Our target is YaaA, a bacterial S4 domain protein: MSRVLCKWGGFIKDFVINGEFITLAQFLKEESIISSGGQAKWYLNENPVMLNGVLENRRGKKIHPGDQIVINKNLYNFIMG

We start from this antibody Fv, numbered sequentially along each chain: VH: EVQLQQSGPELVKPGASVKMSCKASGYTSTYDNRHWVKQKPGQGLEWIGYINIEFDYIKYNEKFKGKATLTSDKSSSTAYMELSSLTSEDSAVYYCARDQEFNYWGQGTLVTVSA VL: DIVMTQSPATLSVTPGDRVSLSCRASQSIYDRLHWYRQKSHESPRLLIKYASTLESGIPSRFSGSGSGSDFTLSINSVEPEDVGVYYCQNTYGQPKTFGSGTKLEIK

Predicted structure:
Amino acid sequence: MSRVLCKWGGFIKDFVINGEFITLAQFLKEESIISSGGQAKWYLNENPVMLNGVLENRRGKKIHPGDQIVINKNLYNFIMG
Amino acid sequence: EVQLQQSGPELVKPGASVKMSCKASGYTSTYDNRHWVKQKPGQGLEWIGYINIEFDYIKYNEKFKGKATLTSDKSSSTAYMELSSLTSEDSAVYYCARDQEFNYWGQGTLVTVSA
Amino acid sequence: DIVMTQSPATLSVTPGDRVSLSCRASQSIYDRLHWYRQKSHESPRLLIKYASTLESGIPSRFSGSGSGSDFTLSINSVEPEDVGVYYCQNTYGQPKTFGSGTKLEIK
Repeated sequence: MSRVLCKWGGFIKDFVINGEFITLAQFLKEESIISSGGQAKWYLNENPVMLNGVLENRRGKKIHPGDQIVINKNLYNFIMG
Repeated sequence: EVQLQQSGPELVKPGASVKMSCKASGYTSTYDNRHWVKQKPGQGLEWIGYINIEFDYIKYNEKFKGKATLTSDKSSSTAYMELSSLTSEDSAVYYCARDQEFNYWGQGTLVTVSA
Repeated sequence: DIVMTQSPATLSVTPGDRVSLSCRASQSIYDRLHWYRQKSHESPRLLIKYASTLESGIPSRFSGSGSGSDFTLSINSVEPEDVGVYYCQNTYGQPKTFGSGTKLEIK
């Protein structure tokens, strides 16, 4: 699904989960926010990631359809494949 | 201690539209999905959709597309819902609720559609 | 849409009874299940989130269990203020859907 650009410079994107869930580290890698899963711990320690309005720093956290993530000024809305 | 204050009851004619409000006050998080829920007299709960106040991002239950229109005013932390082409089936209490787990609920807005 | 089926429709009990309310989803929703109580003439109130997590300020006599498609709300010892209608809610995907409710009455 394409991004919807916002006037504040961020975007809103629907992210399709293929399967039951995606982990936070897998999501960060899939979105090219990090280059490898090994970078997730460092990224989460230095960059706030809000999962459903709550700060999340666990790289193994499962994300399901219906969840939302905010990173910086970007909103990701997770949907079923 | 988030509080959600909804606008007062509405008595309206079939075919008309009504717009109701839901204002948040008190301690708030940086994440603000304002959900709307319908409850007909003596019946259960039906999710209408939400608007994310910060992103002005809207999702509707397909059942309510064309019936409900969600808008917001971020500066006043107020969400609005307009119901169009009213019929007797729209007579209900309409609640707003906040966040993913619906931790906070407004007091409800009674809409009565009377011929 | 994911259908949420609650049983029983009505439950009449005596104060002090242990009760269990059932909620079943038409497909797996994992732990994306929340429980609410609605007292007469009031807004719903969140009791349990994510199947088993007690909301802050809710008495410990309430507990939730289950995952996947079968969920239970338990009240260890029913009190008179527990009268109301209990709803389960699915938040897996869209749309968000509620069960039809279980009415809890005191004899």

The site on the target combines strands and loops. Its strands contribute residues such as I12, Q68, V70, L75 and N77, and its loops supply W8, M50, N52, G53, H64 and P65. Everything I say about binding is predicted from a modeled interface, so both structures and outcomes are computed, with nothing measured.

At the start, VH F55 and Y57 cover a largely hydrophobic patch around target I12 and L75, while VH Y31, N33 and Y50 hydrogen-bond to target Q68. VL Y30, R32 and Y92 gather around target H64. This Fv is our first lead, and each design is built on, and compared with, the current lead. Antibody residues carry the label VH or VL.

We begin with VH Y57I, and predicted affinity falls sharply. The tyrosine in CDR-H2 lies against target I12, L75 and N77 and hydrogen-bonds to target D14 and N77. Isoleucine is still hydrophobic, but it has neither the ring nor the hydroxyl, which plausibly explains the loss. The variant cannot be placed reliably on the target, and we keep the tyrosine.

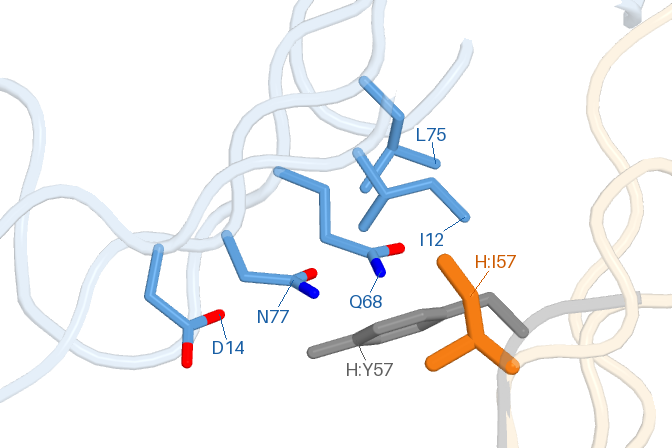
VH Y57I near target I12, D14, L75 and N77, with the old side chain gray, the new one orange and target residues blue. Throughout, dashed lines are the polar contacts of just the one model drawn; some don't hold up in repeat predictions, and the text doesn't count them.

Next we pair VH T30Q with VL Y30N. Predicted affinity decreases, and the binding mode is uncertain. VH T30 has no steady contact to lose, whereas VL Y30 rests against target E20 and H64. A small amide would cover less of that surface, although the two substitutions cannot be separated here.

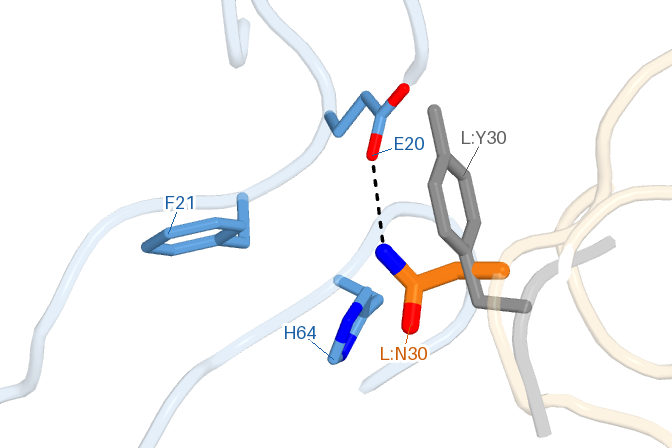
VL Y30N beside target E20, F21 and H64.

With VH Q100L alone, predicted affinity holds about steady. The glutamine in CDR-H3 touches target N52 and hydrogen-bonds to the backbone of target G66. Leucine keeps the contact and gives up the bond, so that bond seems dispensable. The starting Fv remains the current lead.

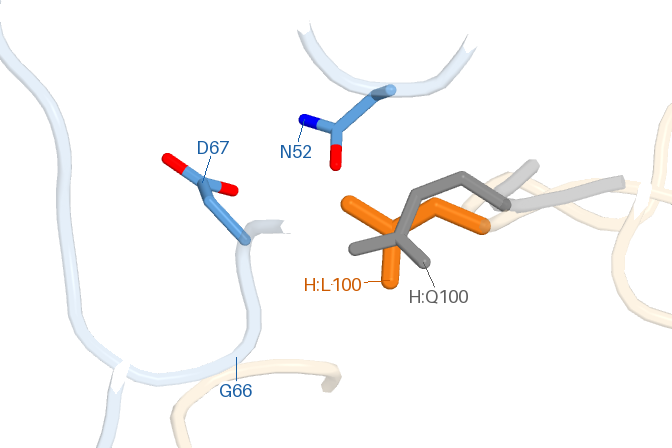
VH Q100L with target N52, G66 and D67.

Now we combine that same VH Q100L with VH S29N, N33Q and N52V, and predicted affinity rises. In CDR-H1, VH N29 reaches the backbone of target G53 with a hydrogen bond the serine lacks, and the longer VH Q33 preserves the bond to target Q68. VH V52 grazes target Q68 and L75, where the asparagine has no regular partner.

Elsewhere, VL K96 gains a hydrogen bond to the backbone of target G66, while VH Y31 loses its contacts with target N52, G53 and Q68. The new bonds may help, but no single substitution can take the credit. All four carry forward into the current lead.

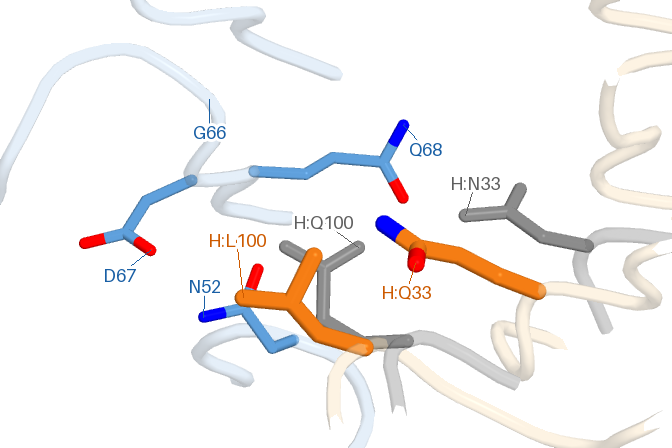
VH Q100L and N33Q among target N52, G66, D67 and Q68.

Turning to the light chain, we make VL Y30H, R32Y, Y92E and G93N. Predicted affinity falls steeply, with no dependable model of the complex. In the current lead, VL Y30, R32 and Y92 all touch target H64, VL R32 forms a salt bridge with target D67, and the backbone of VL G93 bonds to that of target P65. This design removes the positive charge and puts an acid where a ring meets target P65 and M80. Either could be costly.

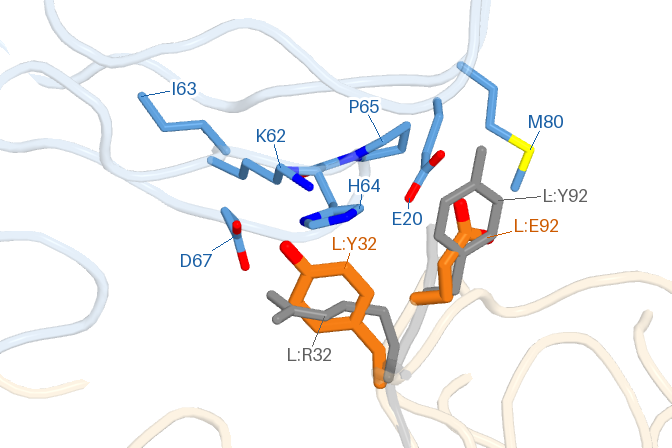
VL Y92E and R32Y near target H64, P65, D67 and M80, with the variant overlaid on the earlier design's pose.

For VH D99E and L100I together with VL Y30F and G93P, we get a large decrease in predicted affinity and an unresolved binding mode. VH D99 only brushes target N52 and G53, and VH L100 lies against target N52. Most of these substitutions are chemically mild, but proline restricts the backbone and lacks an amide hydrogen. It could disturb the bond between VL G93 and target P65, though it is only one suspect.

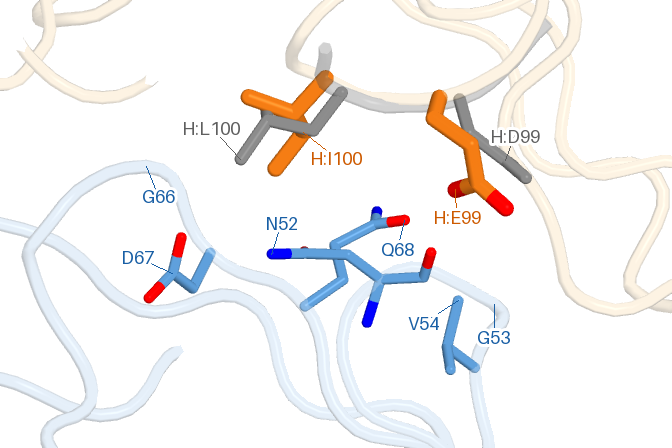
VH L100I and D99E near target N52, G53, V54 and G66.

Then come VH T30L and E101P, and predicted affinity increases. Neither position touches the target steadily, before or after. What changes lies elsewhere: VH D99 settles against target G53 and V54, and VH Y50 fits more closely against target Q68. Proline may help shape CDR-H3, but the contacts offer no direct explanation. Both substitutions join the current lead.

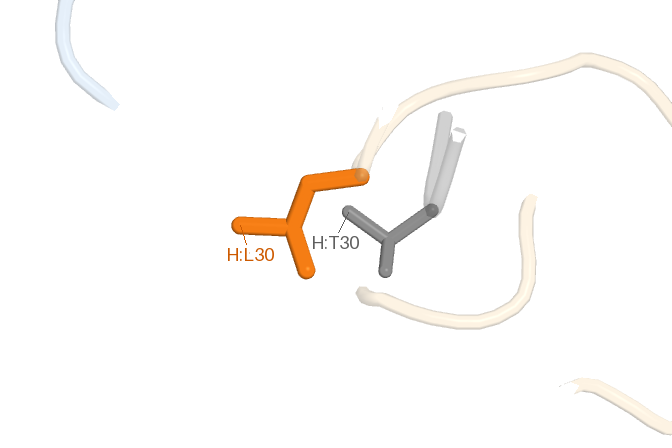
VH T30L, with no target residue close enough to be drawn.

We follow with VH Y31V plus VL D31T, Y92F and G93M. Predicted affinity falls a long way, and the Fv has no trustworthy placement. In the current lead, VH Y31 contacts target M50 and V70, and VL D31 just skims target H64. The CDR-L3 substitutions remove a hydroxyl beside target H64, P65 and M80 and add bulk at the glycine that bonds to target P65. We cannot tell which matters most.

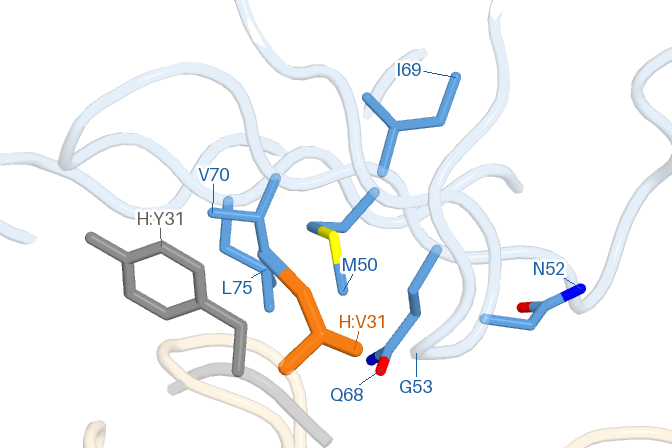
VH Y31V near target M50, G53, Q68 and V70.

When we introduce VH R34M and D99G, predicted affinity decreases. VH position 34 stays out of contact, while glycine at VH 99 gives up the aspartate's fit against target G53 and V54. VH Q33 also loses touch with target N52. A missing side chain and a looser CDR-H3 could explain this, although R34M might act indirectly.

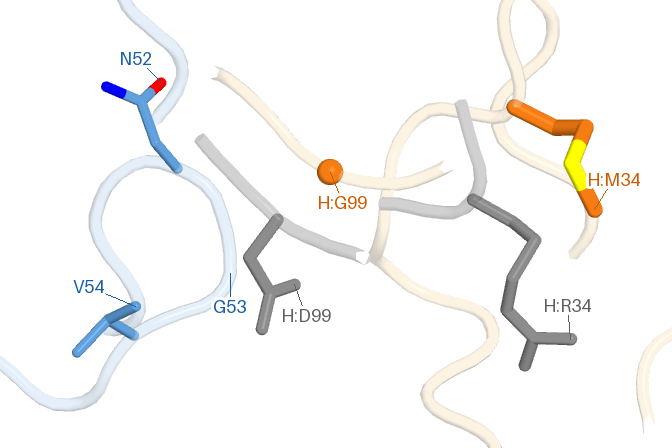
VH D99G and R34M, with target N52, G53 and V54.

Here are two phenylalanines at once, VH Y57F and VL K96F. The fall in predicted affinity is large. VH F57 still covers target I12, L75 and N77, but cannot hydrogen-bond to N77. VL F96 touches target G66 without the lysine's bond to its backbone. New hydrogen bonds from VH Y50 to target N77 and from VL Y92 to the backbone of target G19 apparently do not compensate.

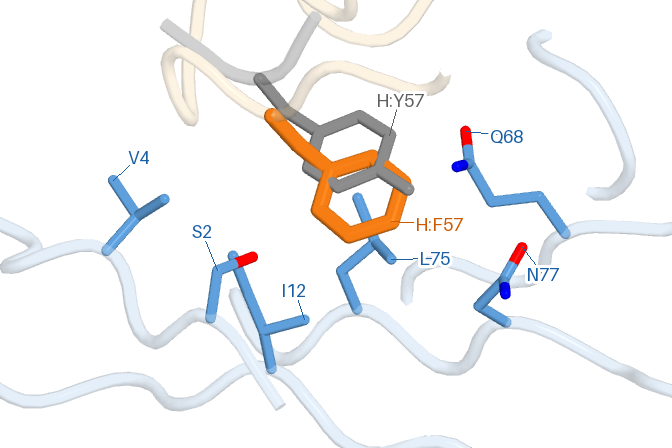
VH Y57F beside target I12, Q68, L75 and N77.

Take VL K96F by itself, and predicted affinity falls, though less severely. The bond to target G66 again gives way to simple contact, and VL Y30 and Y92 lose their hold on target H64. So this position seems to need a hydrogen-bond donor. The steeper fall for the pair suggests that the hydroxyl of VH Y57 matters as well.

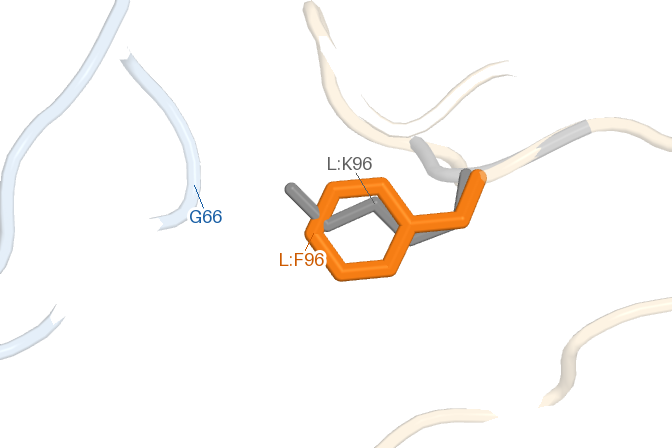
VL K96F at target G66, with the old binder overlaid on the new pose.

Our next design has VH Y31S and Y50W with VL Y30L and G93I. Predicted affinity decreases greatly, and no reliable arrangement emerges. VH Y50 both touches and hydrogen-bonds to target Q68, a geometry that the bulkier tryptophan may not reproduce. The design also removes the rings facing target M50 and V70 and target E20 and H64, and it puts a branched residue beside target P65. The cause could lie in either chain.

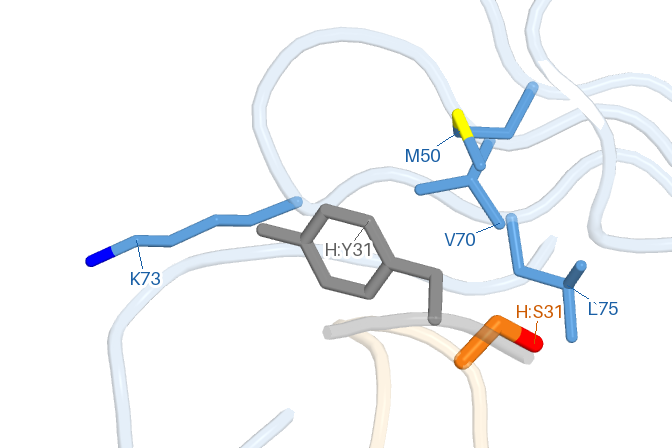
VH Y31S near target M50, V70, K73 and L75.

With VH N29W and Q33H alongside VL Y30R and K96V, predicted affinity falls heavily and the placement is again doubtful. In the current lead, VH N29, VH Q33 and VL K96 hydrogen-bond to target G53, Q68 and G66, respectively. Valine cannot make such a side-chain bond, and the two rings would present their polar atoms differently from the amides. Losing these links, along with the VL tyrosine near target H64, is a reasonable explanation.

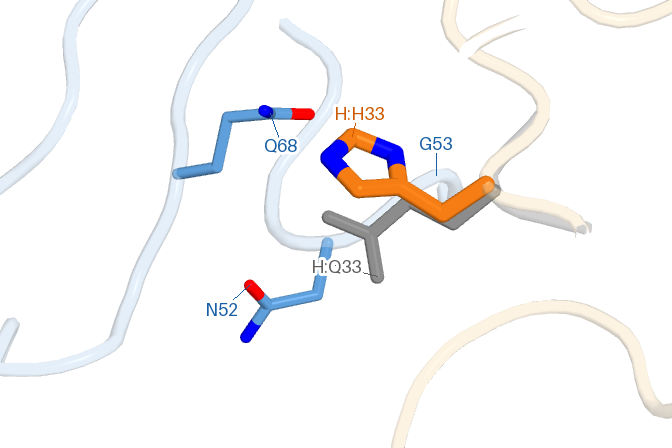
VH Q33H near target N52, G53 and Q68, with the variant overlaid on the earlier design's pose.

Now consider VH Y31G on its own: predicted affinity rises. The tyrosine leans on target M50 and V70, whereas glycine makes only glancing contact with target G53 and V70. Meanwhile VH V52 closes on target L75, and VH F55 gains contact with target I12. Removing the ring may let CDR-H2 seat better on the hydrophobic patch. Valine and serine at this position came with other substitutions, so they tell us little about size. The glycine goes into the current lead.

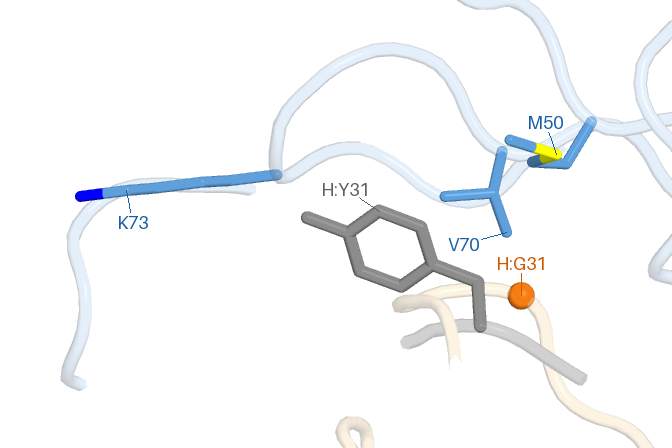
VH Y31G beside target M50, V70 and K73.

From there we make VH N29D, L30M and Y57N with VL G93P. Predicted affinity decreases sharply, and the Fv is modeled in a different pose. VH D29 forms a salt bridge with target R59, VH M30 grazes target G38, and VH N57 meets target W42. The old bonds to target G53, N77 and P65 are gone. Because the whole antibody has moved, the new contacts say little about the original site.

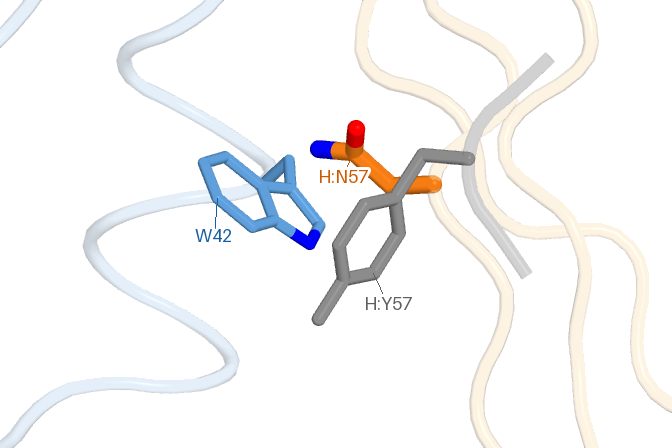
VH Y57N with target W42, the old binder overlaid on the new pose.

Adding bulk through VH G31I and F55W brings a large fall in predicted affinity. VH I31 touches target M50, G53 and V70. VH W55 reaches target C6 and G10 but loses the phenylalanine's contacts with target I12 and V70. VH V52 also leaves target L75, and VH D99 leaves target G53. One or both larger side chains may be propping their neighbors away from the surface.

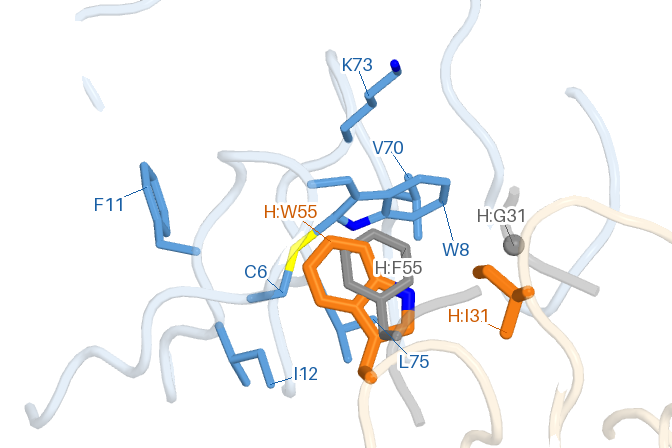
VH F55W and G31I among target C6, W8, I12, V70 and L75.

For VH L100K paired with VL Y50W, predicted affinity decreases substantially. The lysine still touches target N52 and bonds to the backbone of target G66, but the leucine's backbone hydrogen bond with target N52 disappears. In CDR-L2, tryptophan loses the tyrosine's slight contact with target K61. A charge close to VL K96 might be unfavorable, but these modest contact changes do not fully explain the result.

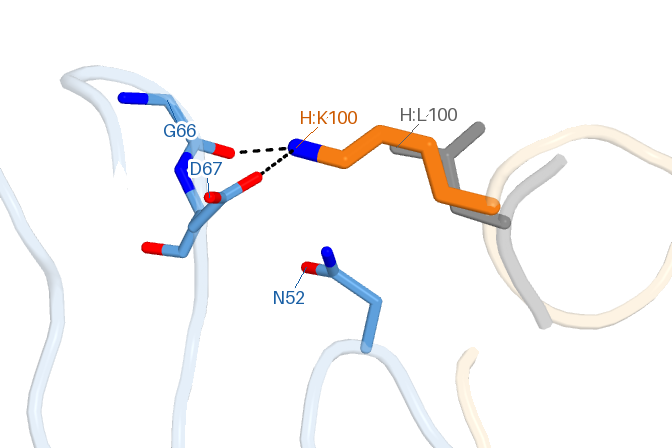
VH L100K near target N52, G66 and D67.

With VH Q33S and D99M, predicted affinity falls markedly. Serine appears too short to hydrogen-bond to target Q68 or reach target N52, and methionine keeps contact with target G53 but not V54. The backbone bond between VH L100 and target N52 is lost too, so the fit around this target loop seems to loosen.

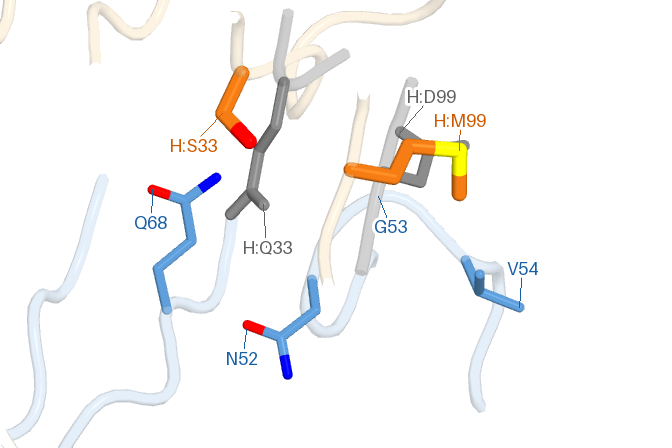
VH D99M and Q33S with target N52, G53, V54 and Q68.

The best design overall is the one that introduces VH Y31G. It also carries VH S29N, T30L, N33Q, N52V, Q100L and E101P, with VL unchanged. Its modeled interface is confident, and its predicted affinity is far above that of the starting Fv.

Here is its sequence: VH: EVQLQQSGPELVKPGASVKMSCKASGYTNLGDQRHWVKQKPGQGLEWIGYIVIEFDYIKYNEKFKGKATLTSDKSSSTAYMELSSLTSEDSAVYYCARDLPFNYWGQGTLVTVSA VL: DIVMTQSPATLSVTPGDRVSLSCRASQSIYDRLHWYRQKSHESPRLLIKYASTLESGIPSRFSGSGSGSDFTLSINSVEPEDVGVYYCQNTYGQPKTFGSGTKLEIK

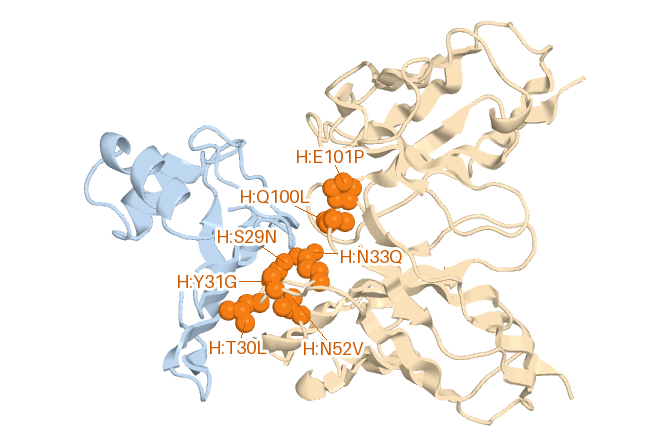
The whole final complex, with the target pale blue, the binder pale orange and side chains that differ from the start as orange spheres.

So what does this target want? The predictions favor phenylalanine at VH 55 and tyrosine at VH 57 over the patch around target I12 and L75, with the hydroxyl reaching target N77. They favor valine at VH 52 beside them and glycine at VH 31, apparently to leave room. The polar part of the site suits well-placed hydrogen bonds: VH N29 to target G53, VH Q33 and Y50 to target Q68, and VL K96 to target G66. VH D99 and L100 fit along the target loop from N52 to V54.

On the light chain, the predictions favor keeping VL Y30 and Y92 around target H64, VL R32 against target D67, and VL G93 beside target P65, though these are only ever varied in combination. They argue most clearly against replacing VH Y57 or VL K96 with purely hydrophobic residues and, more tentatively, against shortening VH Q33 or adding bulk at VH 31 and 55.